# Editing a nanobody against an ArsR family regulator

The target is an ArsR family transcriptional regulator from the TACK group.

Target sequence: MNSELRERVLRELSKDEVLHVREILNRLNVPISALRQVLNEMVEEGLLERFSHGGYTFYRITAEGRSHLAGGASQGASSEAPDDEPSS

Starting nanobody, numbered sequentially along the chain: QVQLVESGGGLVQPRGSLRLSCAASGFTVSIYLMSWYRQAPGKEREMVSTITSRSGSTNYSDSVKGRFTISRDNAKNTVYLHMNSLKPEDTAVYYCNALSRKEDPWGQGTQVTVSS

Predicted structure:
Amino acid sequence: MNSELRERVLRELSKDEVLHVREILNRLNVPISALRQVLNEMVEEGLLERFSHGGYTFYRITAEGRSHLAGGASQGASSEAPDDEPSS
Amino acid sequence: QVQLVESGGGLVQPRGSLRLSCAASGFTVSIYLMSWYRQAPGKEREMVSTITSRSGSTNYSDSVKGRFTISRDNAKNTVYLHMNSLKPEDTAVYYCNALSRKEDPWGQGTQVTVSS
Repeated sequence: MNSELRERVLRELSKDEVLHVREILNRLNVPISALRQVLNEMVEEGLLERFSHGGYTFYRITAEGRSHLAGGASQGASSEAPDDEPSS
Repeated sequence: QVQLVESGGGLVQPRGSLRLSCAASGFTVSIYLMSWYRQAPGKEREMVSTITSRSGSTNYSDSVKGRFTISRDNAKNTVYLHMNSLKPEDTAVYYCNALSRKEDPWGQGTQVTVSS
């Protein structure tokens, strides 16, 4: 359950690199308490960055976060997505 | 070098409309989260609206929701803020900004004055 939510967060932030927490909520349609817990954990783990801009809080995926989404089937520097786990 | 130039401000009567422009050079607006902020005299700068990089999803502060619309013209490398039903409390200097990997400096902005 939390692993599914973490993957969904990574996918959305891979599409639009930086998002406000309200946009993440709207896309995932999950309880705010569950989202807040997962976002905090992912920041502590280095998968996301939390930062302020103009007094508002935003999240951005890190290189480590993108690596977790890719799953470990990297083919090379210039190759497309992994062969055995296609992403949508 | 990144440059953002705000324009389109002016004096307008209550319930009037105005379109602000944010012309970008040195980067492509569609690859960053673009935002409009405003600062009224004696108040802190506040976020007004954002448009996300790829999906183009938009968000608005409660004070402007339903009255303002952010849009993006990739061919002109420009972001707009369409302001309708203007009120005296919308009087402020309006700034646009690109949320990049690091904080960019604020420009001079464009003054919007709604007569009371």

All structures and outcomes here are computed predictions, with nothing measured in a lab.

## S55->V

Does valine help in place of the binder's CDR2 serine, S55? The starting nanobody, our first incumbent, has no reliable placement on the target, so its contacts are unknown.

Predicted affinity is essentially unchanged. The binder still does not settle, and the edit is dropped.

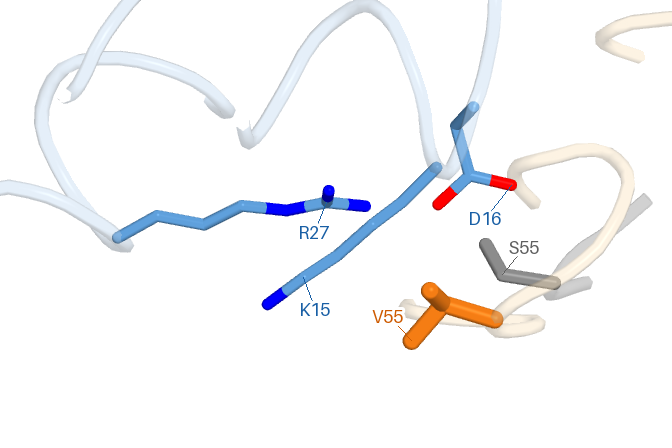
S55->V with target K15, D16 and R27; close-ups show old side chains in gray, new ones in orange and target residues in blue. Each close-up shows one of several predicted models, with close polar atoms joined by dashes; only those that persist from model to model count as bonds in the text.

## T52->I, L99->W and E103->D

What about isoleucine in CDR2, with a bulky tryptophan and a shorter acid in CDR3?

This design is expected to reduce affinity. Neither version docks convincingly, so contacts cannot explain why.

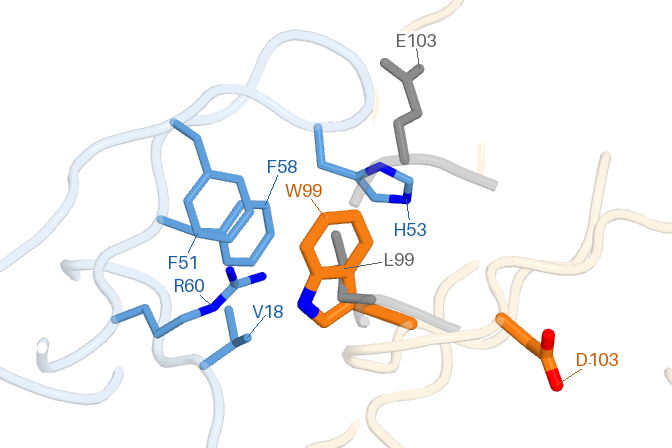
L99->W and E103->D with target V18, F51, H53, F58 and R60.

## S53->K

Is a long, positive lysine preferable to the small serine at binder position 53, in CDR2?

The modelled interface deteriorates, again without a dependable structure to interpret. The starting sequence remains the incumbent.

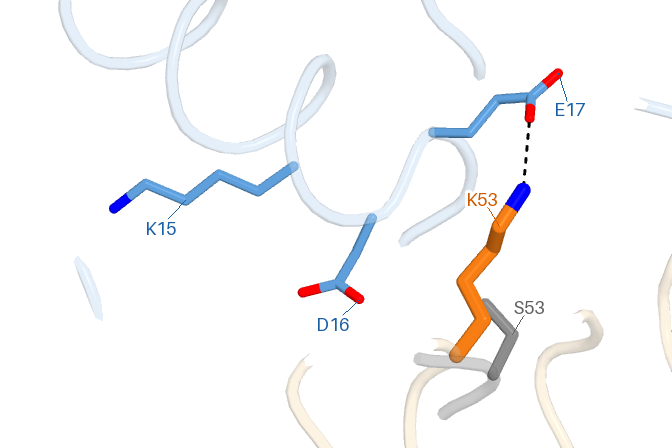
S53->K with target K15, D16 and E17.

## Y32->W, R54->Q and N97->K

What happens when CDR1 gains a larger ring, CDR2 loses a positive charge and CDR3 acquires one?

Expected affinity stays about level and the placement remains uncertain. The incumbent stands.

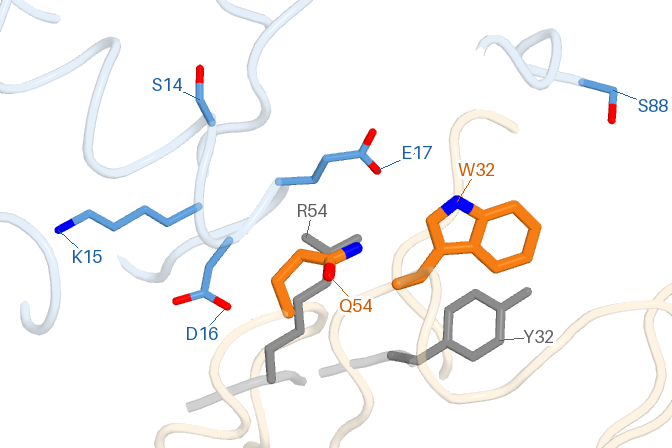
R54->Q and Y32->W with target S14, K15, D16 and E17.

## T52->Y, R54->Q and N59->A

How does R54->Q fare alongside two other CDR2 edits, a tyrosine at 52 and an alanine at 59?

The modelled interface improves, making this design the incumbent. The binder now has a definite position: its Y52 rests against target L19 and E23, its Q54 lies against target K15 and makes a backbone hydrogen bond to D16, and its A59 grazes target E23.

A tyrosine ring can cover a leucine and the nonpolar stem of a glutamate, which threonine and isoleucine may be too short to do. Still, the edits arrive together and share the credit.

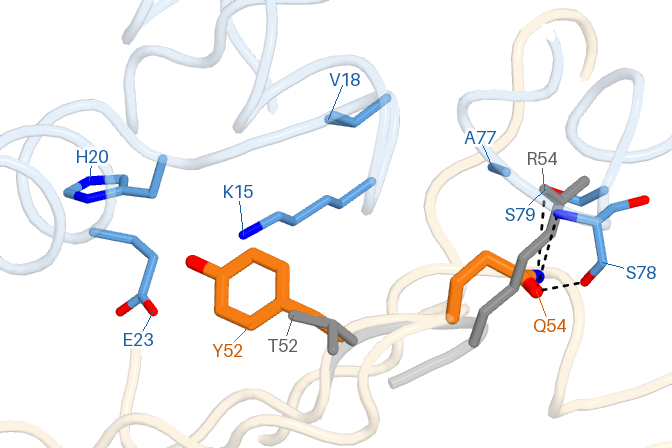
R54->Q and T52->Y with target K15, V18, H20 and E23, the old binder overlaid on the new pose.

## Y52->E, N97->Q and R101->M

Binder Y52 covers target L19 and E23, binder N97 hydrogen bonds to target H53, and binder R101 forms a salt bridge with target E49 near the like-charged R60. What follows from changing all three?

A large drop in affinity is predicted, and the binder loses its defined position. Glutamate at 52 may be repelled by target E23, though losing the salt bridge could matter too.

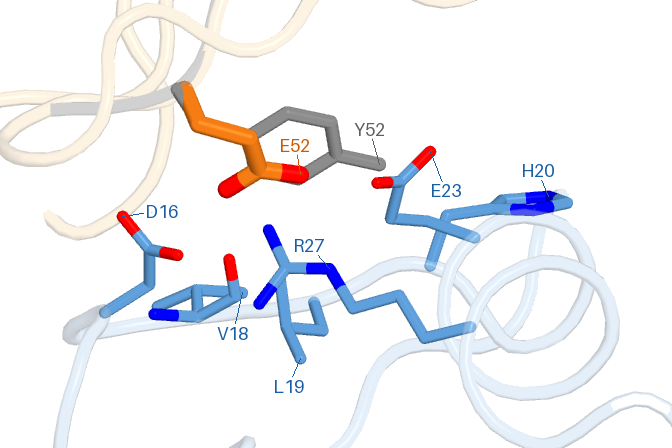
Y52->E with target D16, L19, H20 and E23.

## Y32->W, S53->F and N97->K

In the binder, Y32 has no lasting contact, S53 brushes target D16, and N97 bonds to target H53. Do larger side chains suit these places?

They are expected to enhance affinity greatly, and all three enter the incumbent. The binder shifts. Its W32 hydrogen bonds to target E17 and lies against E17, V18 and R60, its K97 meets target H53 and G54, and its F53 finds no steady partner. Binder M47 reaches target H20, while binder Q54 trades its bond to target D16 for one to the E17 backbone. Binder L99 leaves target F58, and binder R101 no longer crowds target R60.

Tryptophan's broad ring and NH donor plausibly suit this partly greasy, partly charged patch. Yet W32 and K97 brought no gain in an earlier design, so any benefit seems to depend on the accompanying CDR2 residues.

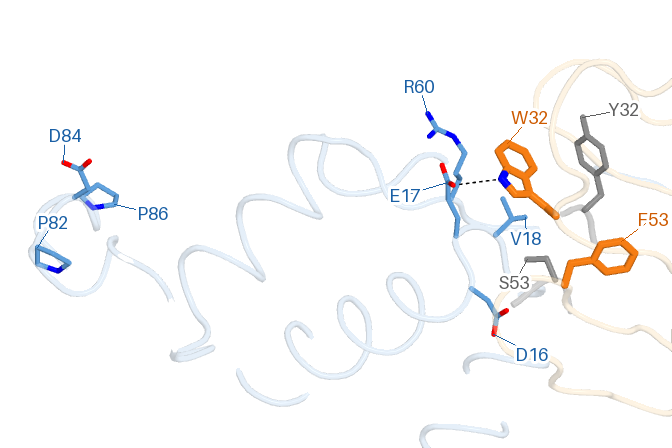
Y32->W and S53->F with target D16, E17, V18 and R60.

## S55->H, K97->T and L99->Y

Binder S55 bonds to target D16 through both side chain and backbone. In CDR3, K97 touches target H53 and G54, and L99 touches target F51 and H53. How do histidine, threonine and tyrosine compare?

The modelled interface deteriorates sharply. Binder H55 reaches target K15 and keeps the backbone bond to D16, but the side-chain bond is gone, as is binder Q54's bond to target E17. Binder T97 bonds to target H53, and binder Y99 keeps leucine's partners. Disturbed hydrogen bonding in CDR2 is one possible cause.

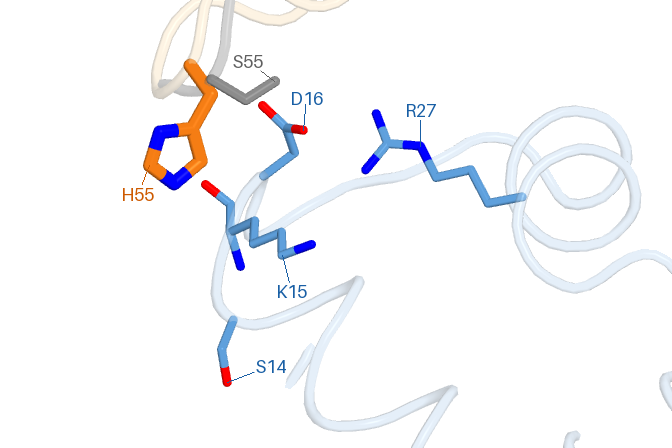
S55->H with target S14, K15, D16 and R27.

## W32->R, T50->N and Y52->N

Binder W32 covers target E17, V18 and R60, binder Y52 covers target D16, L19 and E23, and binder T50 has no steady partner. What do arginine and two asparagines offer here?

They are expected to reduce affinity severely, and no reliable placement survives. Removing both rings probably strips away important packing surface.

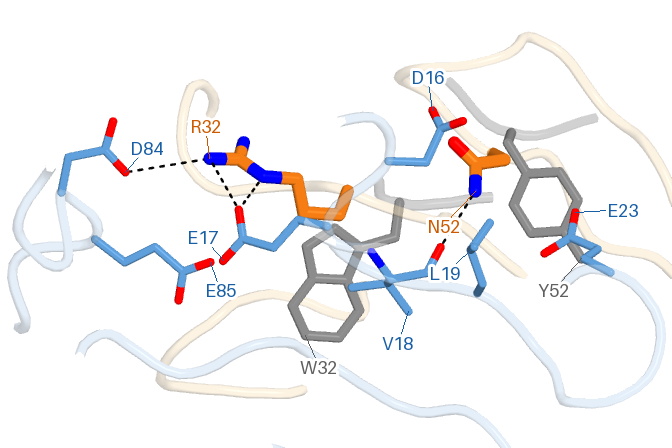
Y52->N and W32->R with target D16, E17, V18, L19 and E23.

## Y52->H, S55->G and A59->V

Within CDR2, Y52 lies across target D16, L19 and E23, S55 bonds to target D16, and A59 skims target E23. What if they become histidine, glycine and valine?

The modelled interface deteriorates badly, leaving the docking uncertain. Histidine offers a smaller ring and glycine has no hydroxyl, and either could contribute.

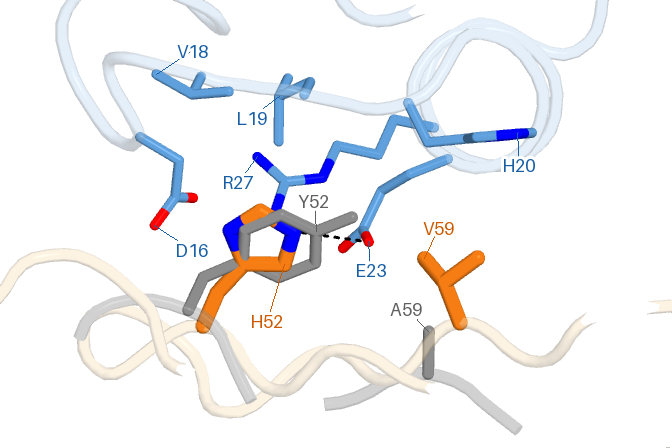
Y52->H and A59->V with target D16, L19, H20 and E23.

## Y52->N, Q54->R and L99->G

Beside binder Y52 and its patch around target L19, binder Q54 bonds to the target E17 backbone. Binder L99 leans on target F51 and H53. How does replacing this trio play out?

Expected affinity falls steeply, and the binder has no clear resting place. Lost packing in both CDR2 and CDR3 is a reasonable explanation.

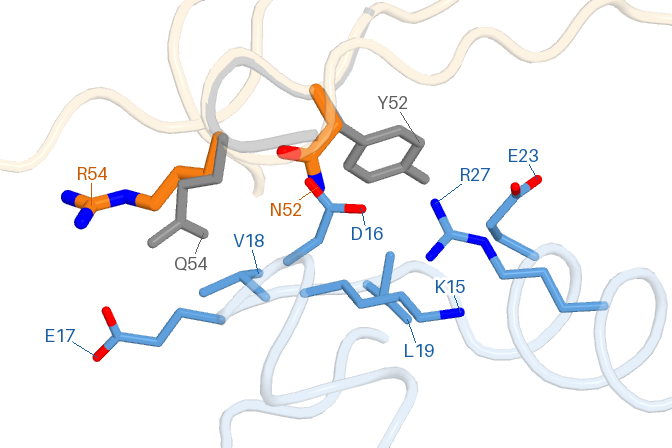
Y52->N and Q54->R with target D16, E17, L19 and E23, the variant overlaid on the earlier design's pose.

## W32->V, Q54->S and K97->N

Can smaller residues stand in for binder W32 (on target E17, V18 and R60), Q54 (on target D16 and E17) and K97 (on target H53 and G54)?

The design is expected to reduce affinity, though it stays docked. Binder V32 still touches target E17 and V18 but loses R60 and the hydrogen bond. Binder S54 bonds to the target K15 backbone, binder N97 and D104 bond to target H53, and binder R101 pairs with target E17. These polar gains apparently do not repay the lost packing.

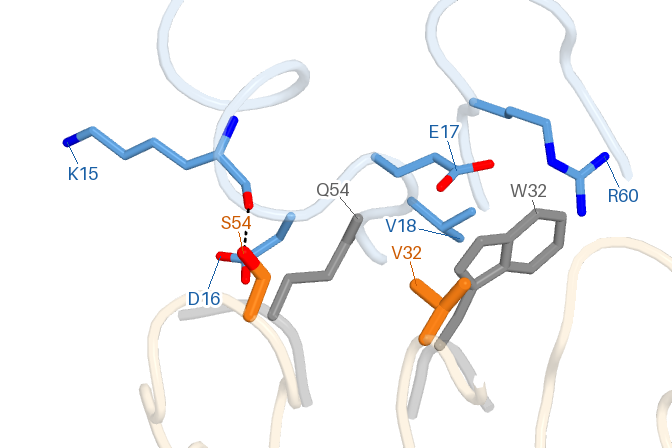
W32->V and Q54->S with target K15, D16, E17, V18 and R60.

## W32->P, Y52->L and Q54->R

Binder W32, Y52 and Q54 together cover the target stretch from D16 to L19. What do proline, leucine and arginine make of it?

The modelled interface deteriorates greatly, with no trustworthy placement left. Leucine may be a poor substitute for a flat ring, but proline could also distort CDR1.

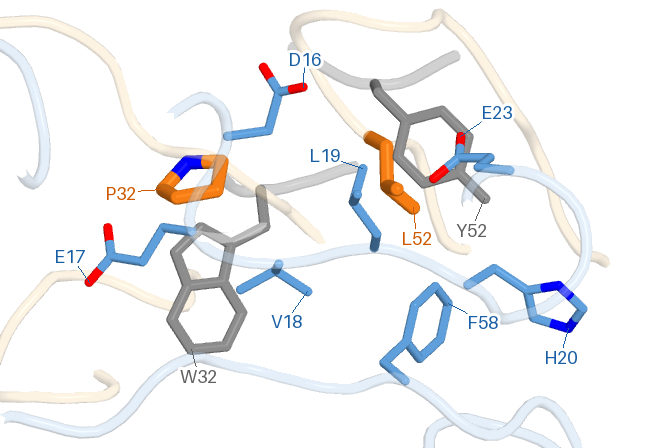
Y52->L and W32->P with target D16, E17, V18, L19 and E23.

## D104->Y

Binder D104, in CDR3, only just reaches target H53. What does a tyrosine do there?

This single edit is expected to enhance affinity and joins the incumbent. Y104 nestles against target H53 and P82. Nearby, binder L99 exchanges target F51 for F58, and binder K97 lets go of target G54. Aromatic rings pack well against histidine and proline, which likely gives tyrosine the advantage over a short acid.

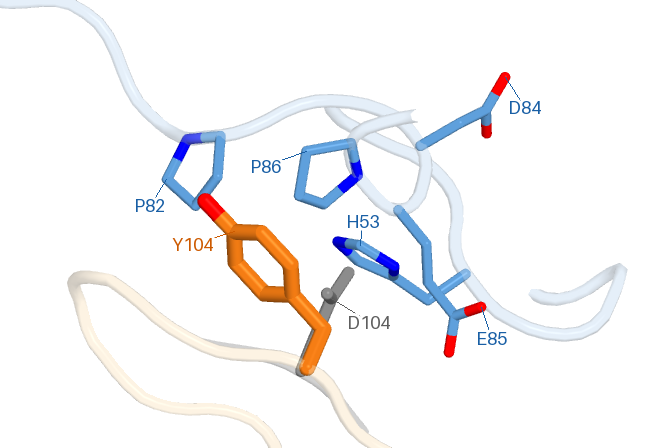
D104->Y with target H53, P82 and D84, the old binder overlaid on the new pose.

## Y52->A, S57->N and Y104->N

Binder Y52 now adds a bond to the target H20 backbone to its packing, binder S57 bonds to target R27, and binder Y104 contacts target H53 and P82. Can alanine and two asparagines take over?

Predicted affinity drops heavily and the docking becomes unreliable. The missing rings are likely causes, though the edit at 57 cannot be separated from them.

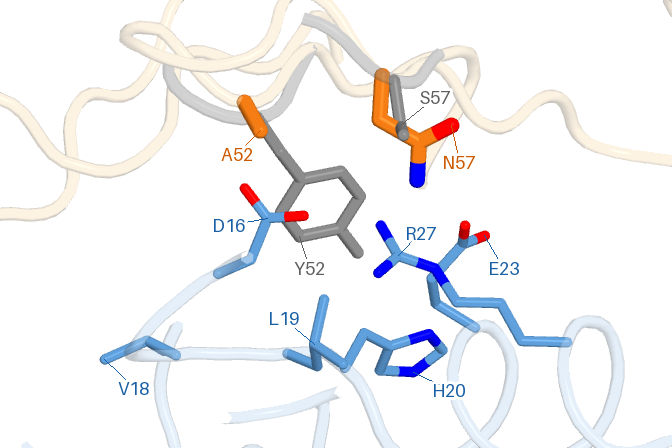
Y52->A and S57->N with target L19, H20, E23 and R27, the variant overlaid on the earlier design's pose.

## L33->G, Q54->I and K97->R

What comes of editing binder L33, which touches target F58, together with Q54 on target D16 and E17 and K97 on target H53?

The modelled interface deteriorates markedly, and the binder shifts. Its G33 has no lasting contact, its I54 meets target K15 and D16 without bonding to E17, and its R97 only grazes target H53 and G54. Binder Y104 also slips off target H53. The damage probably reflects both lost packing and the missing hydrogen bond.

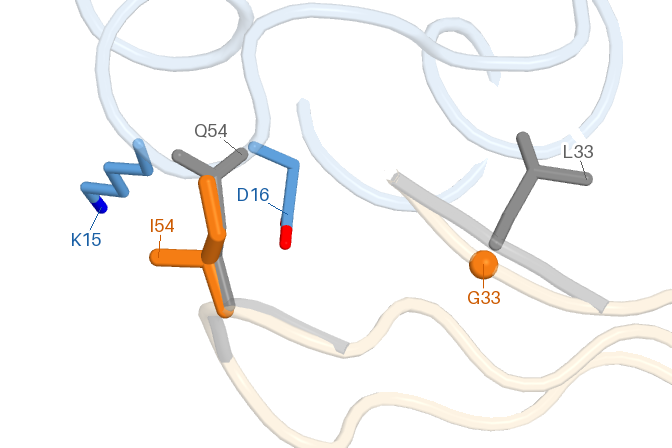
Q54->I and L33->G with target K15 and D16, the old binder overlaid on the new pose.

## S55->R

Binder S55 hydrogen bonds to the acidic target D16. How does a positive arginine compare?

On its own, this edit is expected to reduce affinity drastically, and the binder no longer settles. Despite the complementary charge, arginine is probably too long for a spot where serine bonds at close range. That fits the losses in designs carrying histidine or glycine here. Valine made no difference, but it was tried before the binder had a defined position.

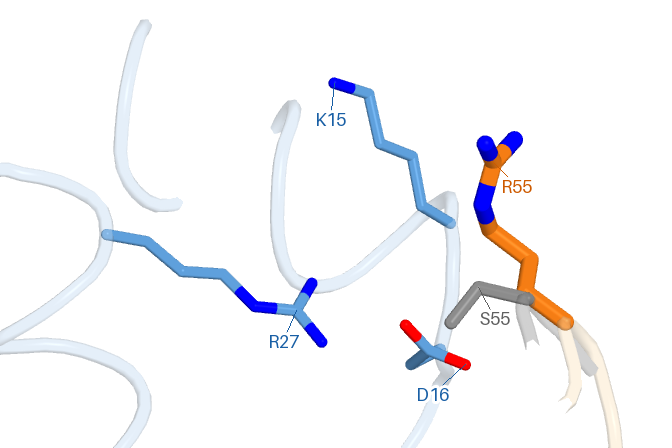
S55->R with target K15, D16 and R27.

## T52->Y, R54->Q, N59->A, Y32->W, S53->F, N97->K and D104->Y together

The best design carries these seven edits, and its confidently modelled interface is greatly improved over the start.

Final sequence: QVQLVESGGGLVQPRGSLRLSCAASGFTVSIWLMSWYRQAPGKEREMVSTIYFQSGSTAYSDSVKGRFTISRDNAKNTVYLHMNSLKPEDTAVYYCKALSRKEYPWGQGTQVTVSS

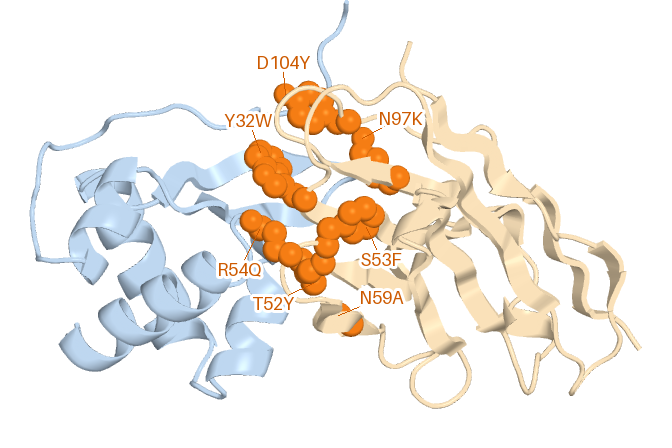
The final complex, with the target in pale blue, the binder in pale orange and side chains that differ from the start as orange spheres.

## What this target wants

The predictions favor aromatic side chains at three binder positions: tryptophan at 32 against target E17, V18 and R60, tyrosine at 52 across target D16, L19 and E23, and tyrosine at 104 against target H53 and P82. Only the last is tested alone, although every design that replaces Y52 loses its placement.

Around target D16 and E17, they favor neutral hydrogen bonders, with glutamine at binder position 54 and especially a small serine at 55. Binder leucines 33 and 99 cover target F58, binder K97 lies on target H53, and binder R101 pairs with target E17. Framework residues Y37, M47 and W106, never edited, add packing around target G54 and Y56.

The models argue against shrinking the aromatic residues, cutting the leucines to glycine, or putting a bulky residue at 55, even one whose charge looks like a match.